Nanobody variants against a PTS EIIB type-2 domain

The target was a PTS EIIB type-2 domain-containing protein from Bacillota.

Target sequence: MLHIVTICGCGMGSSVILKMNAEKALKDLDIEARLEVSDITTGKGAARTADLVLIGRELAYLVQDIDKPIIQLTSFVNKQEIKDKLREYCEANGIKQKL

Starting nanobody, numbered sequentially along the chain: EVQLVESGGGLVQPGGSLRLSCAASGRTSRIIIMAWYRQAPGKGRELVAGIRPTGSTEYADSVKGRFTISRDNAKNTLYLQMNSLRPEDTAVYYCAASRFLFDDDDYGDPSNMNFWGQGTLVTVSS

Folding the sequences together gives this model.
């Protein structure tokens, strides 16, 4: 089971949007994963035990010290971007997925 | 940690060919994107070619049609086939890898790469 941490900025409900879209993408790809939602304040700690981190491109500079694979997202509302990048990650690591 | 070791550099005449290899070792599961950069004396590092996990490639305009990047994910090895070499290709060639999955436009900033080899010198001269 893949442990995924999402890190998003404060407020505005962006964490809810990213969570919903990431869950949909994981379901569409038939990837078994545990999704942990966090913000930049707490997310670095969670990320240290994760297999994979999803973060907005504008926040990526804040996690340069996390020694884990990181997917940078340009948009949290773009479900296709999230799905495509998750697919790319799985191909790099030999993780089976529905295609 | 990840270690990258380049090989295959050397002296070659204009019009010749070389094949560079980069062996990745250590905790390679963190590697997503791999690329070749080069640095001529007195200049900054510039992209030569990048490759995504899907096999999708990006090339600098100056090498398109002459160089081919490839990757063997099972062996964690990156390759650069360099054909039709020119004196302006003379540089130290660096293998680089990133744990970030970024877009093709981001190759232009070497700071997006997390791991670097020590480089291998390619000299193109008569």
């Amino acid at each position: 089971m893949l442990h995924i941490v999402t890190i998003c900025g404060c407020g505005m409900g962006s964490s809810v949007i990213l969570k919903m879209n990431a869950e949909k993408a994981l379901k569409d790809l038939d990837i078994e994963a545990r999704l942990e939602v966090s913000d930049i304040t707490t997310g670095k700690g969670a990320a240290r035990t994760a297999d994979l981190v999803l973060i907005g491109r504008e926040l990526a500079y804040l996690v340069q010290d996390i020694d884990k694979p990181i997917i940078q997202l340009t948009s949290f509302v773009n479900k296709q971007e999230i799905k495509d990048k998750l697919r790319e990650y799985c191909e790099a690591n030999g993780i089976k997925q529905k295609l | 940690e990840v270690q990258l070791v380049e090989s295959g550099g050397g002296l070659v005449q204009p019009g010749g060919s070389l094949r560079l290899s980069c062996a990745a070792s250590g905790r390679t599961s963190r590697i997503i994107i791999m690329a070749w950069y080069r640095q001529a004396p007195g200049k900054g590092r510039e992209l030569v070619a990048g490759i995504r996990p899907t096999g999708s490639t990006e090339y600098a305009d100056s090498v398109k049609g002459r160089f081919t990047i490839s990757r063997d994910n099972a062996k964690n090895t990156l390759y650069l086939q360099m054909n039709s070499l020119r004196p302006e290709d003379t540089a130290v060639y660096y293998c680089a890898a990133s744990r970030f999955l970024f877009d093709d436009d981001d190759y232009g900033d070497p700071s997006n790469m997390n791991f670097w080899g020590q480089g291998t010198l390619v000299t193109v001269s008569s």

All structures and binding outcomes described here were computational predictions, and none was measured.

The first design carried P53F in the binder's CDR2, where the proline rested against A92 in a target helix. The substitution was predicted to weaken binding greatly. The model could not place the variant reliably, perhaps because the large ring did not fit or the loop needed proline's rigidity.

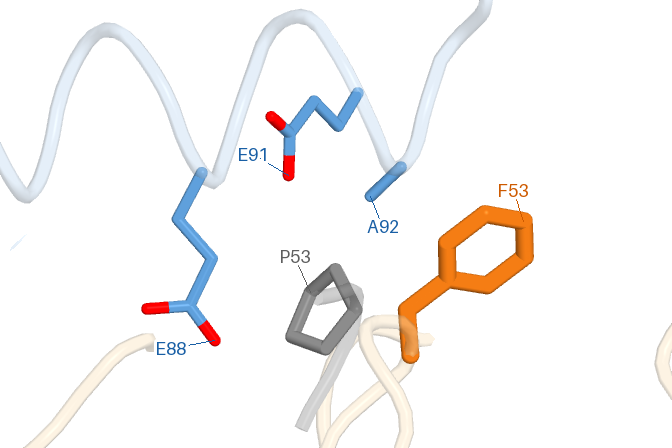
P53F beside target E88, E91 and A92, with the old side chain gray, the new one orange and target residues blue. Dashes in these pictures mark polar contacts in a single prediction; the text goes by what most predictions agree on, which may be fewer bonds.

P53D+F115A replaced the same proline along with a CDR3 phenylalanine that had no consistent target contact. The pair was predicted to destabilize the complex severely. No dependable binding mode emerged. An aspartate near target E88 may have been repelled, although F115A could also have contributed.

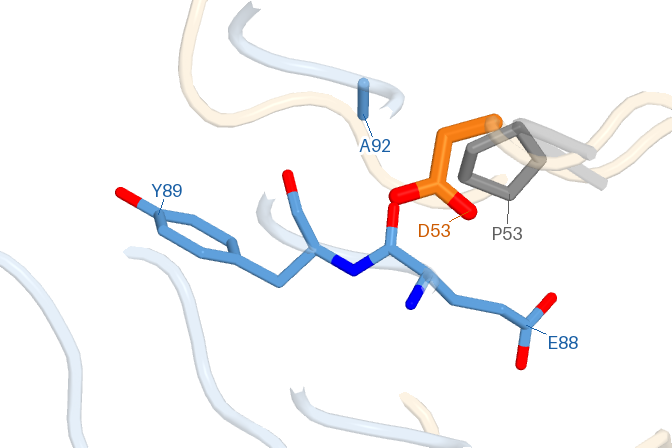
P53D, overlaid on the parent's pose, near target E88, Y89 and A92.

In CDR3, F100T+N114V exchanged a ring lying against target A60, V63, Q64, I70 and Q72, and an asparagine that grazed target Q64. Predicted binding was essentially unchanged, and the parent sequence was retained. T100 kept only target I70 and Q72, V114 made no lasting contact, and binder P53 gained target E88. The ring's wider reach appeared dispensable.

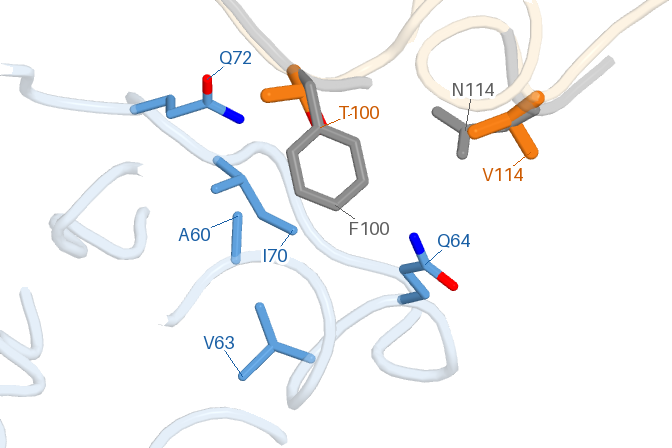
F100T+N114V with target A60, V63, Q64, I70 and Q72.

D106Q neutralized a CDR3 aspartate that formed a salt bridge with target R57. It was predicted to strengthen binding greatly and entered the parent sequence. Q106 lay against R57 and hydrogen-bonded to target Q72, while binder D105 took up the salt bridge. The benefit probably came from adding a hydrogen bond while keeping the arginine paired.

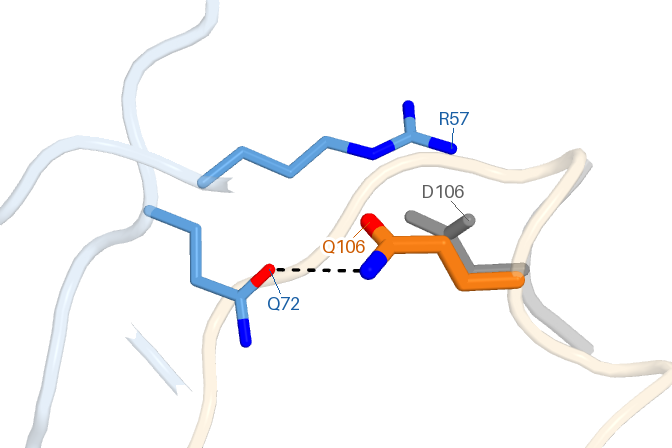
D106Q with target R57 and Q72.

P53S+F100Y altered the proline, now touching target E91 and A92, and added a hydroxyl to the ring beside target I70. Binding was predicted to weaken sharply. S53 only brushed the helix, and Y100 bonded to the target Q64 backbone but left A60, V63 and Q72. Binder R30 also lost its salt bridge to target D67, suggesting a broader shift of the interface.

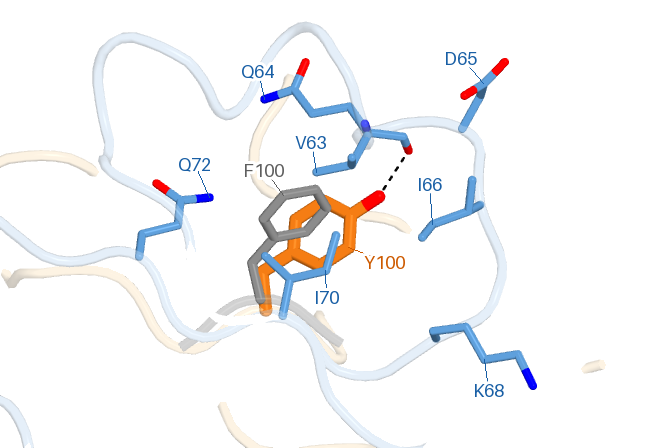
F100Y among target V63, Q64, I66, I70 and Q72.

The next design, D103Y+Q106W, replaced a CDR3 aspartate bridging to target R57 and K85, plus the glutamine bonded to target Q72. A large destabilization of the complex was predicted. Its geometry was uncertain, but two bulky aromatics plausibly made poor partners for this charged, polar patch.

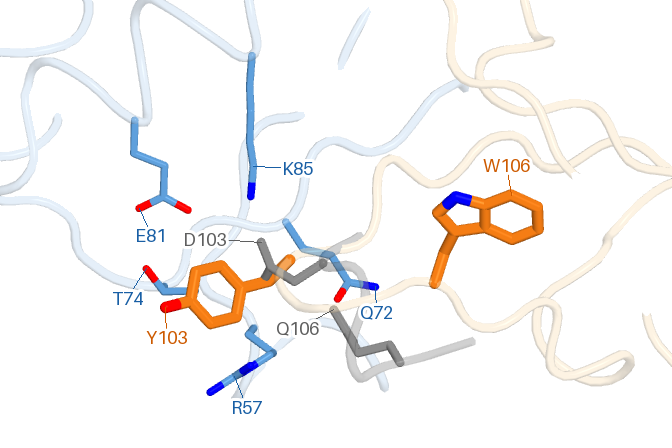
D103Y+Q106W with target R57, Q72, T74, E81 and K85.

P53K+D105Q changed the proline against target E91 and A92 and the aspartate paired with target R57. Together they were predicted to weaken binding substantially. K53 kept only A92, and Q105 had no persistent partner. Either the reduced helix contact or the missing salt bridge could have been responsible.

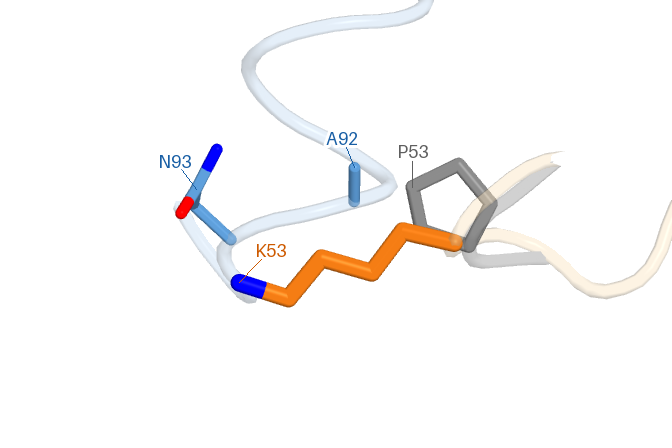
P53K near target A92 and N93, with the parent overlaid on the variant's pose.

R99F replaced a CDR3 arginine that hydrogen-bonded to the backbone of target Q64 and I66, touched D67 and K68, and paired its main chain with I70. The complex was predicted to be strongly destabilized. No reliable arrangement was found, possibly because a phenyl ring cannot donate hydrogen bonds to the target loop.

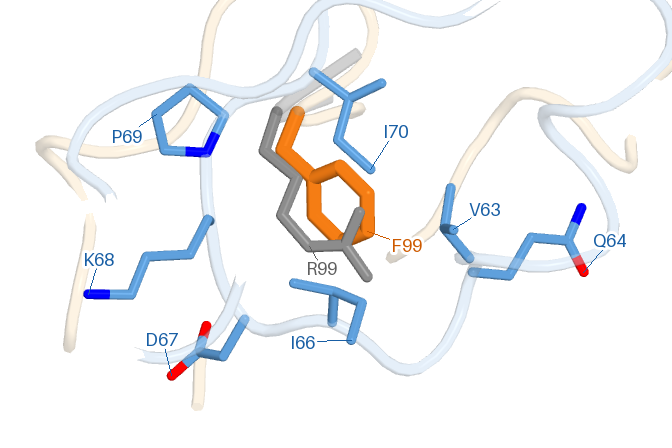
R99F beside target Q64, I66, D67, K68 and I70.

F100I+D105W changed both the ring that reached from target A60 to Q72 and an acidic partner of target R57. This design was predicted to weaken binding. I100 touched only target I70 and Q72, while W105 leaned on R57. Since threonine at 100 had been tolerated with the same contacts, the lost salt bridge was a plausible cause, though it was not tested alone.

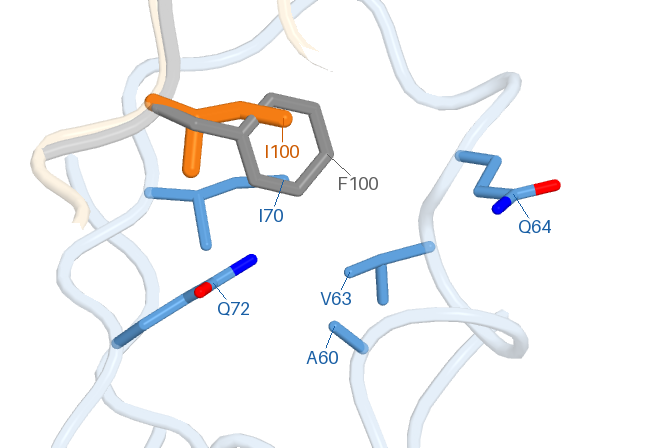
F100I with target A60, V63, Q64, I70 and Q72.

In CDR1, I32W enlarged a side chain that sat against target P69. The prediction was a marked weakening of binding. The variant could not be positioned with confidence, which suggested too little room for an indole there.

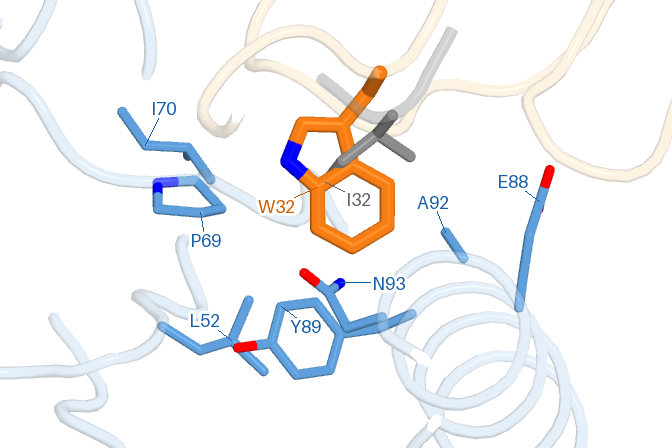
I32W near target P69, I70, Y89, A92 and N93.

F100Y was then made alone, on the ring contacting target A60, V63, Q64, I70 and Q72. It was predicted to destabilize the complex. Y100 retained only I70, so the extra hydroxyl probably kept the ring from sitting as phenylalanine had.

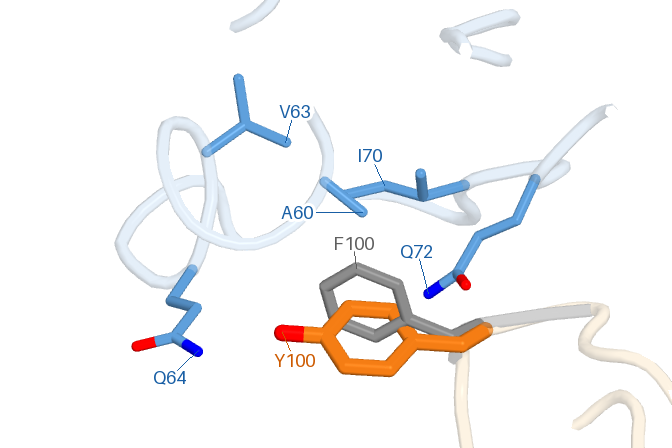
F100Y with target A60, V63, Q64, I70 and Q72.

P53I+F100I put isoleucine in place of that ring and of the proline against target E91 and A92. Binding was predicted to weaken greatly. I53 kept only target A92, I100 kept I70 and Q72, and binder R99 rearranged its contacts with the target loop. Every design lacking P53 had fared this poorly, pointing to the proline as a likely factor.

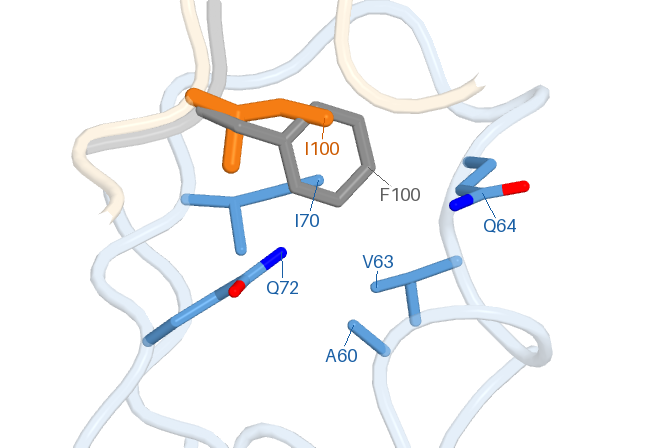
F100I beside target A60, V63, Q64, I70 and Q72.

T54S+R99N shortened a CDR2 threonine touching target E88 and the arginine bonded to the backbone of target Q64 and I66. The pair was predicted to stabilize the complex, and both joined D106Q in the parent sequence. S54 hydrogen-bonded to E88, while N99 bonded to the backbone of target I66 and K68 and preserved the pairing with I70. Unlike phenylalanine, the small amide could still satisfy the loop, although either substitution may have supplied the gain.

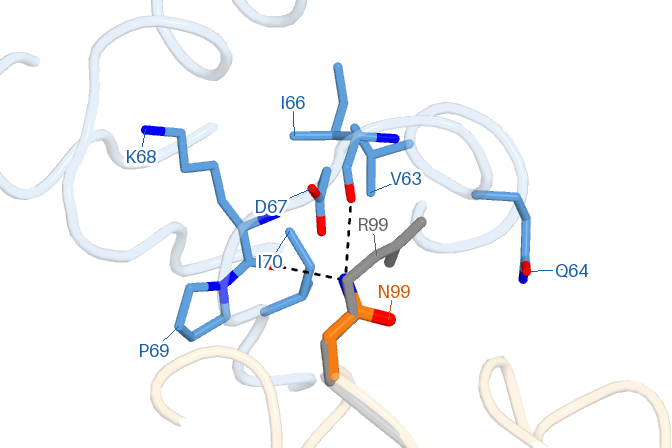
R99N beside target Q64, I66, D67, K68 and I70.

R30D reversed the charge of a CDR1 residue that held target D67 through a salt bridge and a bond to its backbone, while lying close to target K68. It was predicted to weaken binding severely. D30 only skimmed target D67, K68 and P69. Pairing with D67 apparently mattered more than relieving repulsion from K68.

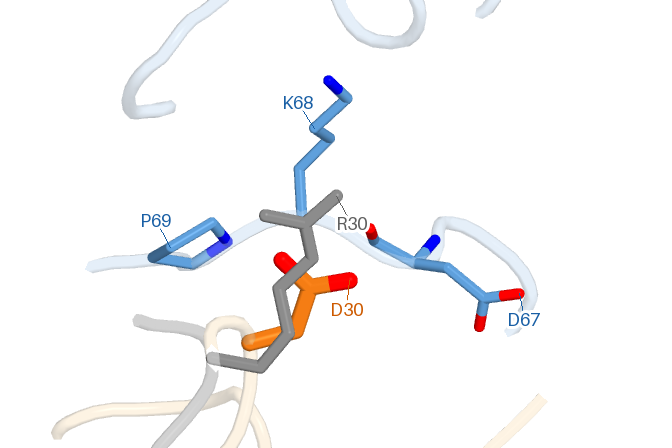
R30D with target D67, K68 and P69.

S54H+L101F enlarged the serine at target E88 and a CDR3 leucine that nestled against target I71, K85 and E88, its backbone paired with I70 and Q72. These substitutions were predicted to destabilize the complex greatly. The model gave no trustworthy placement, and crowding around E88 by either ring was one possible reason.

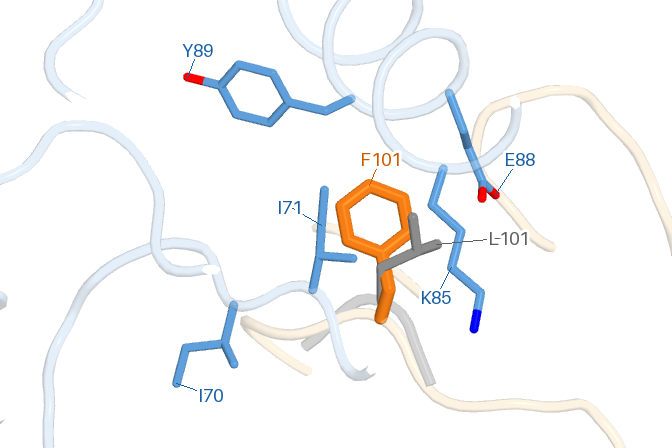
L101F among target I70, I71, K85, E88 and Y89.

I32L+F100N changed the residue on target P69 and the ring then touching target V63, Q64, I70 and Q72. The design was predicted to strengthen binding and became the parent sequence. L32 stayed on P69, and N100 kept I70 while hydrogen-bonding to Q72. That bond may have outweighed the lost ring contacts, but the leucine's share could not be separated.

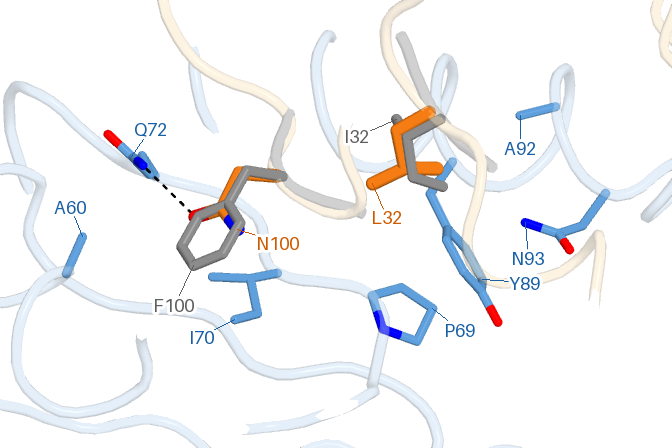
I32L+F100N with target A60, P69, I70, Q72 and Y89.

S54N introduced an amide where the binder's serine rested on target E88. Predicted stability stayed about level, so the serine was kept. N54 made the same contact and binder N99 gained one with target K68, suggesting that position 54 accepted more than one small polar residue.

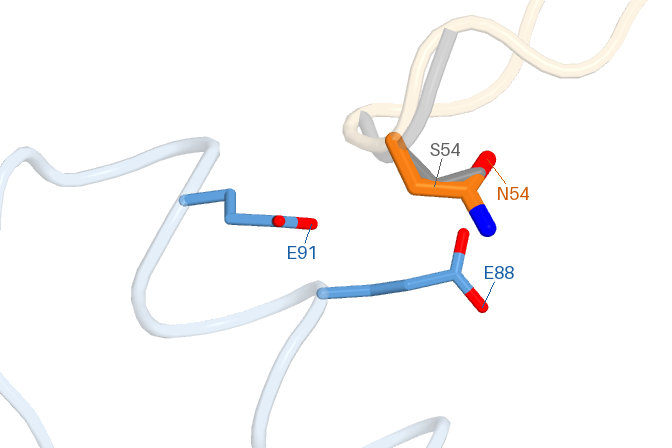
S54N with target E88 and E91.

The best design overall was I32L+T54S+R99N+F100N+D106Q, whose substitutions were predicted to strengthen binding greatly over the start, with a confidently modelled interface.

Final sequence: EVQLVESGGGLVQPGGSLRLSCAASGRTSRILIMAWYRQAPGKGRELVAGIRPSGSTEYADSVKGRFTISRDNAKNTLYLQMNSLRPEDTAVYYCAASNNLFDDDQYGDPSNMNFWGQGTLVTVSS

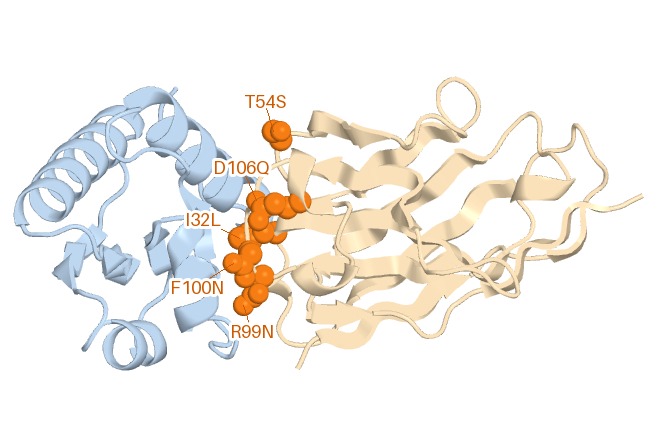
The whole final complex, with the target pale blue, the binder pale orange and side chains that differ from the start as orange spheres.

Taken together, the predictions favored a CDR3 whose backbone at positions 99 and 101 paired with the target strand at I70 and Q72, surrounded by amide side chains. Binder N99 engaged the backbone of the target loop, and binder N100 and Q106 both bonded to target Q72. Of these, only Q106 showed its benefit as a single substitution. Complementary charges flanked this core, with binder D103 and D105 facing the target's R57 and K85 patch, binder R27 and R30 facing target D67, and binder R52 facing target E88.

The predictions also favored modest side chains at the packing sites: leucine or isoleucine at binder position 32, proline at 53, a small polar residue at 54 and leucine at 101. They argued against replacing P53, making position 30 acidic or introducing aromatic bulk at the interface. Designs that removed the charge at 103 or 105 were predicted to weaken binding too, although each carried a second substitution.